Side-chain swaps in an antibody against a streptococcal DUF5082 protein

The target is a DUF5082 domain-containing protein from Streptococcus, and the sequence used here may be just one domain of it. The binder is an antibody Fv made of VH and VL, each numbered sequentially rather than by an antibody scheme.

Target: MADSQNTIALRAEIAQVEKKLKALQAAGKGLGSVKNEIKETYEGGDAEDLYGNKYDEMKDDETKAIKEFKSNFDDKKSSMMEKIHSQERVLAYKLNSLNTQLRFSEIWDAITNK

Starting antibody: VH: QVQLQESGPGLVAPSQSLSITCTVSGFSLTFDVVNWVRQPPGKGLEWLGMIGIDGFTAYNSALKSRLSISKDNSKSQVFLKMNSLHTDDTARYYCARQYIYSLDYWGQGTTVTVSS VL: DIVLTQSPASLSASVGETVTITCRASGNIEDRLAWYQQKQGKSPQLLVYYADDLEDGVPSRFSGSGSGTQYSLKINSLQPDDFGSYYCQHSYSTMTFGGGTKLEIK

In silico complex, binder last:
Amino acid sequence: MADSQNTIALRAEIAQVEKKLKALQAAGKGLGSVKNEIKETYEGGDAEDLYGNKYDEMKDDETKAIKEFKSNFDDKKSSMMEKIHSQERVLAYKLNSLNTQLRFSEIWDAITNK
Amino acid sequence: QVQLQESGPGLVAPSQSLSITCTVSGFSLTFDVVNWVRQPPGKGLEWLGMIGIDGFTAYNSALKSRLSISKDNSKSQVFLKMNSLHTDDTARYYCARQYIYSLDYWGQGTTVTVSS
Amino acid sequence: DIVLTQSPASLSASVGETVTITCRASGNIEDRLAWYQQKQGKSPQLLVYYADDLEDGVPSRFSGSGSGTQYSLKINSLQPDDFGSYYCQHSYSTMTFGGGTKLEIK
């Protein structure tokens, strides 16, 4: 069947949205593979020469700072994943709407081509 | 968390009407399309129809004259109605969320038996 | 309307083997094809969408391929949990499922 300009334009827009969705999916898979492998505890061997409460307090402070950094990293990763999924939903919504419009446009083309 | 749950009558007599409700959570019917699929015992999957975010519906052409799909966005519910039941309509009925060109989340399904 | 022909209809294989299930479309479906696994008594589960994109949480031993009218699902190194039924599905404005492939333990 001969396609109208509206049908052609809708198909082009659908293809663009599909391309964006595939890119977002790839980005989500890439981000999901990022690991947080930062050690949370101090294990330095140079600590063997030092004893006392002052050293233990310093080691605990460093461990706490490392844990806070690791938690912030995990929070940012989760926030970015949520943003990627939210954008995927927006584009999937647009795709659903465009496919509905395309079906209507194709029906109209079939009617008017005769 | 995305969930869909079907609720139907269980047993229905031939020639009567079937009504099934799909209650969804974890997503909004204003943003996502829902499809209905059935599976007769021991047989494959058969698509029944869909309802779009704007209320547009499409149906399996072989069943179109007997099917009606509607929804209530505020109640997060999608409705399937099938008229003029036959014993061949005995099946497990699923609702499922559309993601792109696929169905990423499915309900457990509800079994409907059409028997006199 | 597009018709999907799935083959084989049934398949017997042993744990550790690699199997391939095929889905042939009666016309070009432009990669708008999905694969589902259904274990007995359970709902179908999405494995692959867009012909070759693996759904999150699906083991990497599953892979989809193909284009145009010919598509395949490959399962490497079969596990006991992989036995069940498999369906292909295409979508445009309506949807169609293939006839299914029952994968049984040999």

The site is helical and takes in two stretches of the target. One presents Glu18, Leu21, Lys22 and Gln25, and the other runs from Tyr93 through Leu95, Asn96 and Thr100 to Arg103 and Glu106. Every structure and binding outcome here is computed, not measured. Each variant is built on and compared with the baseline, meaning the best design so far.

Variant 1. The swap is VH Tyr99→Lys in CDR-H3, where the tyrosine hydrogen-bonds to the target's Gln25. The modelled interaction gets much weaker. No reliable pose emerges, so the lysine's contacts are unknown. A flexible, charged chain is probably a poor substitute for a ring that offers both a broad surface and a hydroxyl.

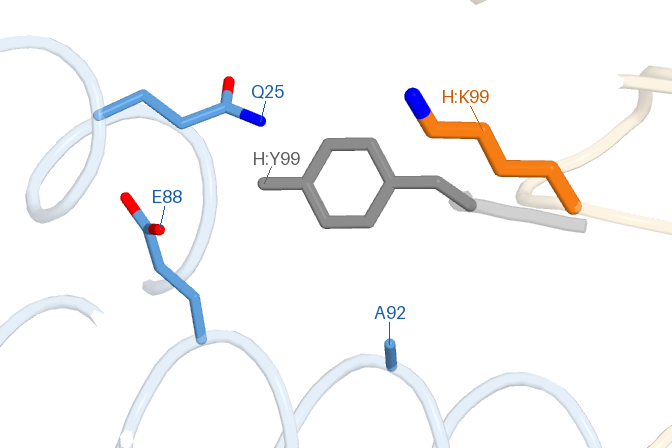
VH Tyr99→Lys, with the old side chain in gray, the new one in orange and the target's Gln25, Glu88 and Ala92 in blue. Only one of the repeated predictions is pictured each time, with dashes for its possible hydrogen bonds; some don't hold up in repeat predictions, and the text doesn't count them.

Variant 2. VH Ile53→Tyr in CDR-H2 is paired with VL Leu54→Trp in CDR-L2. The isoleucine rests against the target's Tyr93, while the leucine only grazes Lys29. The pair is predicted to impair binding, and the complex cannot be placed with confidence. Both swaps add bulk, so crowding is plausible, but either could be responsible.

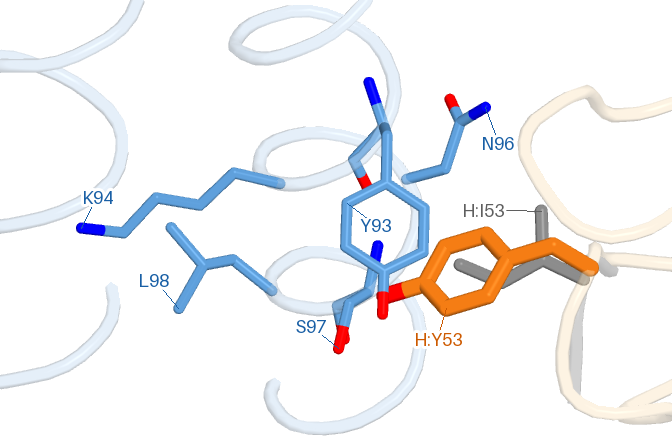
VH Ile53→Tyr, overlaid on the baseline's pose, near target Tyr93, Asn96 and Ser97.

Variant 3. VH Asp32→Tyr changes a CDR-H1 residue that brushes the target's Arg89 and Asn96, and VH Ile100→Leu changes a CDR-H3 residue lying against Leu21 and Leu95. This variant ranks worse. With no trustworthy pose, there is no telling whether the lost charge, the added ring or the altered branching matters.

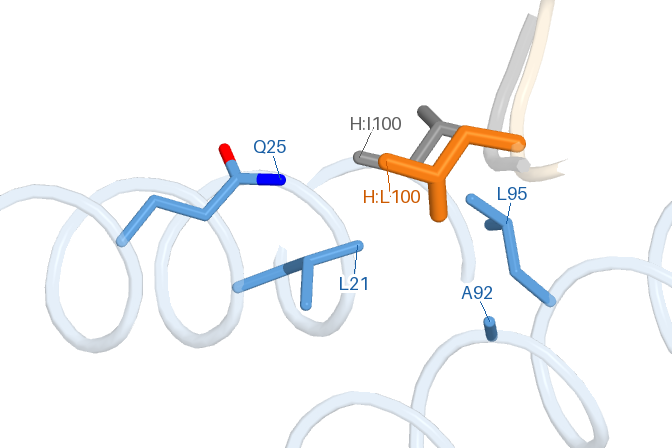
VH Ile100→Leu beside target Leu21, Ala92 and Leu95.

Variant 4. VH Gly52→Asp adds a side chain at a CDR-H2 position that has no consistent contact with the target. The swap is predicted to improve binding and enters the baseline. The aspartate forms a salt bridge with the target's Arg103, and both hydrogen-bonds to and leans on Thr100. Nearby, VH Ile53 gains contact with Asn96, as does the backbone of VH Phe31. A short acid seems well matched to the neighboring hydroxyl and positive charge, enough to outweigh the hydrogen bonds lost from VL Tyr49 to Gln25 and from VL Tyr92 to Glu106.

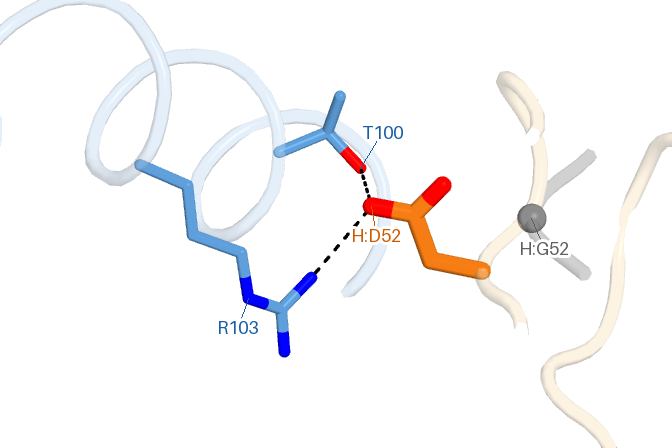
VH Gly52→Asp with target Thr100 and Arg103.

Variant 5. VH Phe56→Tyr comes with VH Tyr99→Ala. The phenylalanine, in CDR-H2, lies against the target's Arg103, Phe104 and Ile107, while the tyrosine hydrogen-bonds to Gln25 and touches Ala92. The calculation strongly disfavors the combination and yields no dependable pose. Losing the ring at position 99 is the likelier cause, given variant 1, though this pair alone cannot establish that.

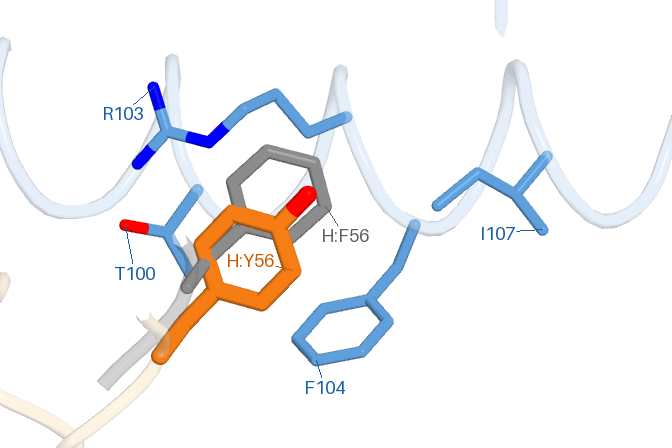
VH Phe56→Tyr among target Thr100, Arg103, Phe104 and Ile107.

Variant 6. VL Tyr49→Leu replaces a framework residue that sits against the target's Gln25. The modelled interaction gets stronger, and the leucine is carried forward. It makes only glancing contact with Gln25, so the contacts do not explain the gain.

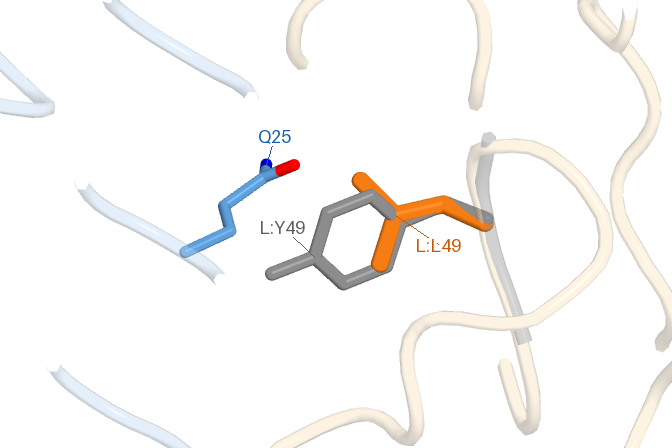
VL Tyr49→Leu next to target Gln25.

Variant 7. The swaps are VH Tyr101→Lys in CDR-H3 and VL Tyr92→Phe in CDR-L3. The VH tyrosine hydrogen-bonds to the target's Glu18 and packs against it and Leu95, whereas the VL tyrosine just skims Leu102. Together they are expected to hurt binding. The lysine hardly reaches Glu18 or Asn99, and the phenylalanine has no lasting contact. The lost ring and hydrogen bond at VH 101 are the likely cost, although the swaps are not separated. An opposite charge near a glutamate does not guarantee a salt bridge.

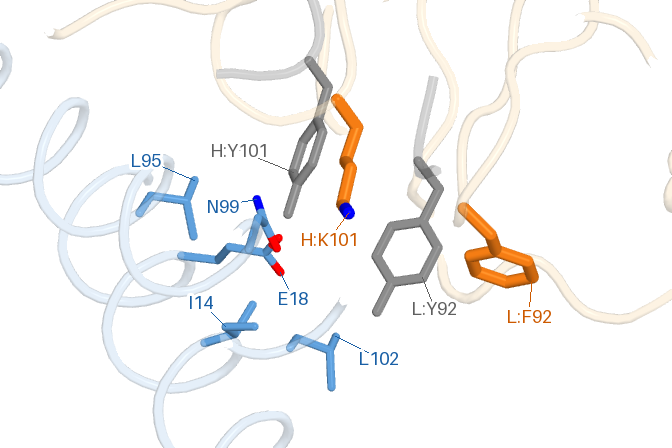
VH Tyr101→Lys and VL Tyr92→Phe with target Glu18, Leu95, Asn99 and Leu102.

Variant 8. VH Ile53→Ser accompanies VL Asp53→Thr in CDR-L2. The isoleucine covers the target's Tyr93, Asn96 and Ser97, and the aspartate rests on Gln25. The result ranks worse. Threonine keeps the Gln25 contact, but serine loses hold of the target, even as VH Asp32 picks up a hydrogen bond to Tyr93. This suggests that the isoleucine's nonpolar surface is missed.

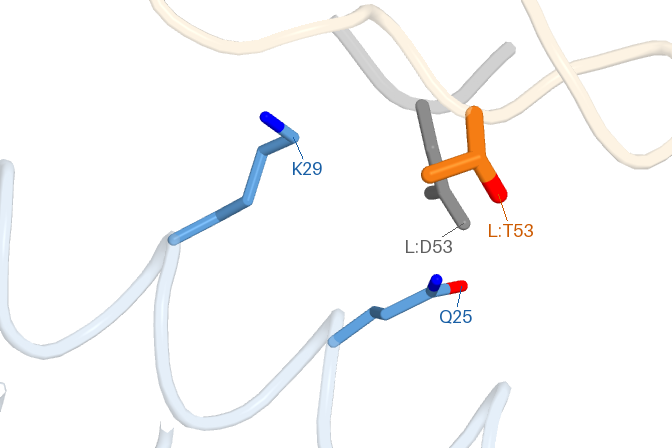
VL Asp53→Thr near target Gln25 and Lys29.

Variant 9. VH Phe56→Tyr is now made alone, with the phenylalanine lying on the target's Arg103. Predicted binding is essentially unchanged, and the baseline keeps phenylalanine. Tyrosine rests on the same arginine, so the added hydroxyl appears to matter little. That points more firmly to Tyr99→Ala as the problem in variant 5.

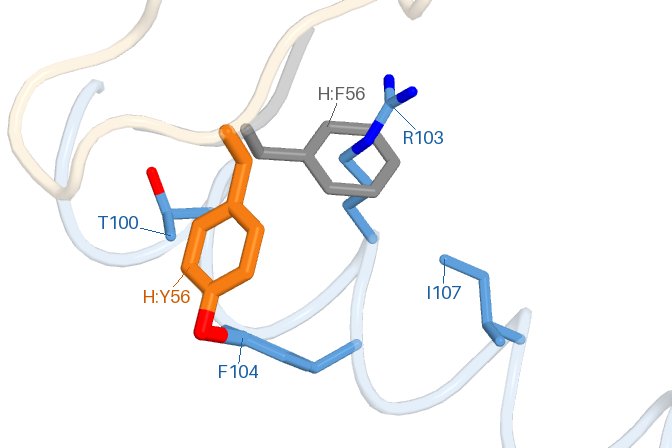
VH Phe56→Tyr with target Arg103, Phe104 and Ile107.

Variant 10. VH Phe31→Arg in CDR-H1 is combined with VL Thr94→Gly in CDR-L3. The phenylalanine packs against the target's Tyr93 and hydrogen-bonds to Asn96 through its backbone, while the threonine makes no regular contact. The calculation favors the pair, and both swaps join the baseline. Arginine preserves the old contacts, and glycine stays clear of the target. CDR-H2 rearranges its contacts: VH Ile53 trades Tyr93 for Thr100, and VH Asp54 gains a hydrogen bond to Thr100. Better seating of that loop may be the benefit, but neither swap can take the credit alone.

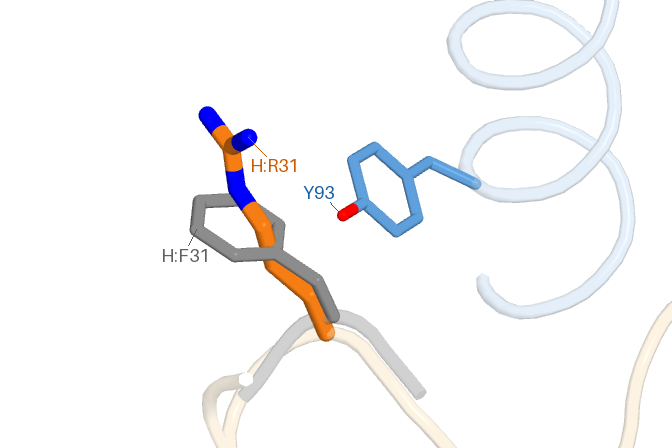
VH Phe31→Arg beside target Tyr93.

Variant 11. VH Ile100→Phe is made along with VL Tyr50→Gln in CDR-L2. The isoleucine touches the target's Leu21 and Leu95. The tyrosine lies across Glu18, Leu21 and Lys22, with a backbone hydrogen bond to Lys22. The variant ranks about level with the baseline and is not kept. Phenylalanine extends its reach to Val17, Leu91 and Ala92, while glutamine retains only the backbone bond. A gain in packing on one side may cancel a loss on the other.

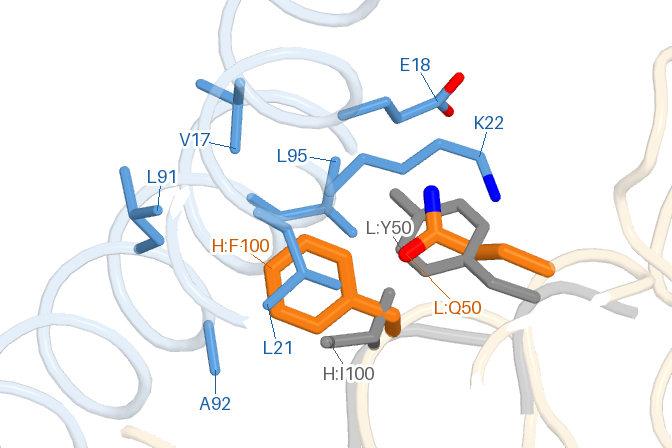
VH Ile100→Phe and VL Tyr50→Gln with target Val17, Glu18, Leu21, Lys22 and Leu95.

Variant 12. VL Leu49→Tyr restores the original framework residue, together with VL Asp53→Ala. The leucine has no persistent target contact at this stage, and the aspartate sits against the target's Gln25. These swaps are expected to help binding, and both are adopted. Alanine still touches Gln25, but the tyrosine now packs on Glu88 and hydrogen-bonds to it. VH Tyr99 does the same, and VH Ile100 also meets Glu88, while VL Asp56 loses a hydrogen bond to His85. The new grip on Glu88 plausibly explains the result. Since removing this tyrosine was favored in variant 6, its value seems to depend on its surroundings.

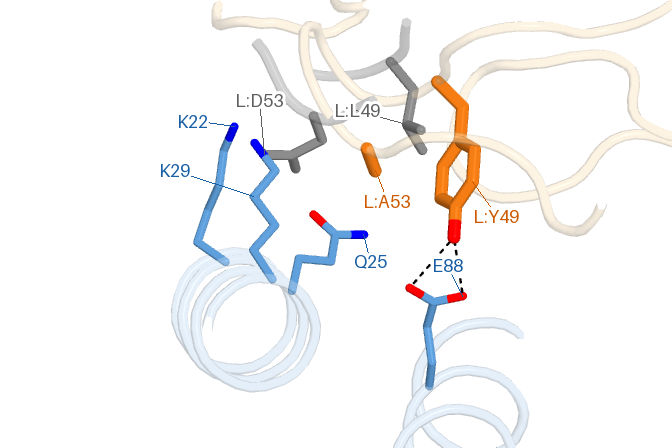
VL Leu49→Tyr and VL Asp53→Ala with target Lys22, Gln25, Lys29 and Glu88.

Variant 13. VH Met50→Asp changes a CDR-H2 residue at the fringe of the target's Arg103. The modelled interaction holds steady, so methionine stays. The aspartate does form a salt bridge with Arg103, but VH Asp52 stops packing against that arginine. With an acidic partner already present, another may add too little to repay the cost of shedding its water.

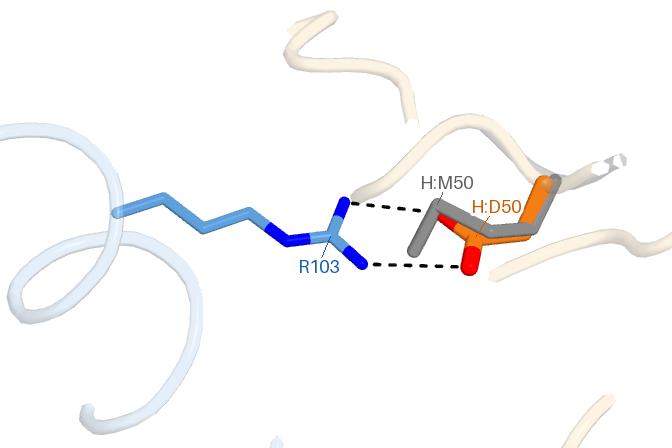
VH Met50→Asp near target Arg103.

Variant 14. VH Arg31→Lys alters the residue that lies on the target's Tyr93 and bonds to Asn96 through its backbone. The calculation shows no real preference, and arginine remains. Lysine reproduces those contacts, probably because either long chain can rest on the ring and the hydrogen bond needs no particular side chain.

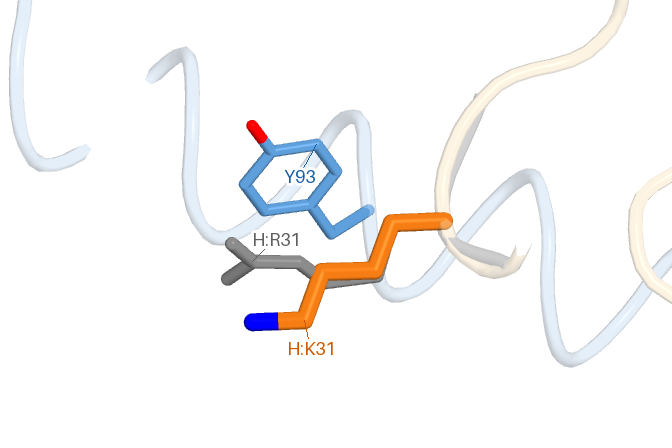
VH Arg31→Lys against target Tyr93.

Variant 15. VH Arg97→Gln sits at the base of CDR-H3, where the arginine has no stable contact with the target. The swap is predicted to impair binding. Glutamine only brushes the target's Arg89, and farther off VL Asp52 loses its salt bridge and backbone hydrogen bond to Lys29. The effect looks indirect, perhaps because the arginine supports the shape of the loop.

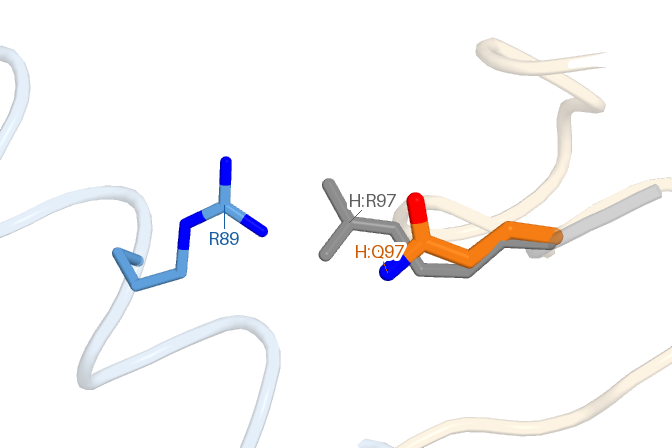
VH Arg97→Gln near target Arg89.

Variant 16. VL Arg32→Val replaces a CDR-L1 residue that forms a salt bridge with the target's Glu18. The modelled interaction gets weaker. Valine does not engage the target, VL Asp31 no longer packs on Lys22, and the salt bridge from VL Asp52 to Lys29 disappears. The arginine's reach and charge probably help anchor VL along this helix.

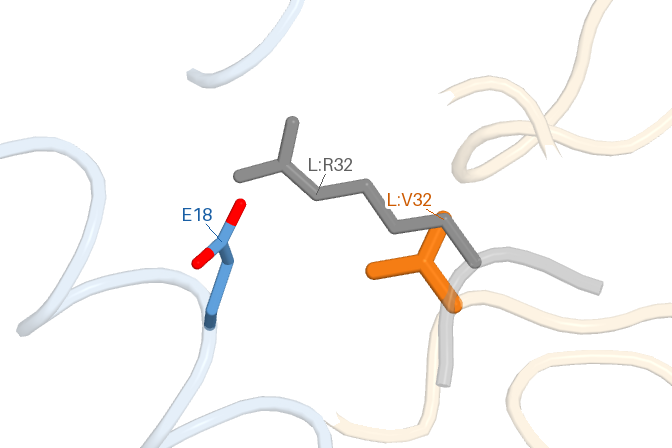
VL Arg32→Val facing target Glu18.

The best design overall is variant 12, which has a confidently modelled interface and ranks far better than the start in predicted binding. It carries VH Phe31→Arg, VH Gly52→Asp, VL Asp53→Ala and VL Thr94→Gly, with VL 49 back at tyrosine.

Final antibody: VH: QVQLQESGPGLVAPSQSLSITCTVSGFSLTRDVVNWVRQPPGKGLEWLGMIDIDGFTAYNSALKSRLSISKDNSKSQVFLKMNSLHTDDTARYYCARQYIYSLDYWGQGTTVTVSS VL: DIVLTQSPASLSASVGETVTITCRASGNIEDRLAWYQQKQGKSPQLLVYYADALEDGVPSRFSGSGSGTQYSLKINSLQPDDFGSYYCQHSYSGMTFGGGTKLEIK

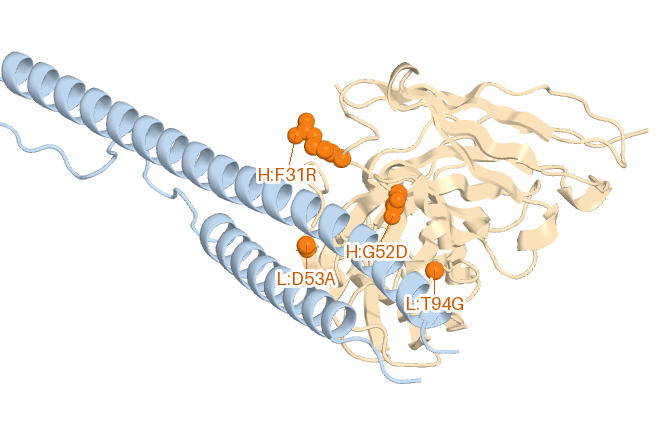
The final complex, with the target in pale blue, the antibody in pale orange and side chains that differ from the start as orange spheres.

Against this target, the predictions favor polar anchors set among well-fitted rings and nonpolar side chains. The clearest anchors are an aspartate at VH 52 for the target's Thr100 and Arg103, and an arginine at VL 32 for Glu18. The favored arrangement also has tyrosines at VH 99 and VL 49 meeting Glu88, a tyrosine at VH 101 spanning Glu18 and Leu95, and aspartates at VL 31 and VL 52 pairing with Lys22 and Lys29. Packing comes from isoleucine at VH 53 along Asn96, Ser97 and Thr100, a nonpolar residue at VH 100 over Leu21, either phenylalanine or tyrosine at VH 56 on Arg103, and either arginine or lysine at VH 31 on Tyr93.

The calculations argue against replacing VH Tyr99, VL Arg32 or the seemingly idle VH Arg97. Less directly, since the evidence comes from paired swaps, they discourage lysine at VH 101 and serine or tyrosine at VH 53. An extra acid at VH 50 brings no predicted gain, so a new contact is best judged by what happens to the whole interface.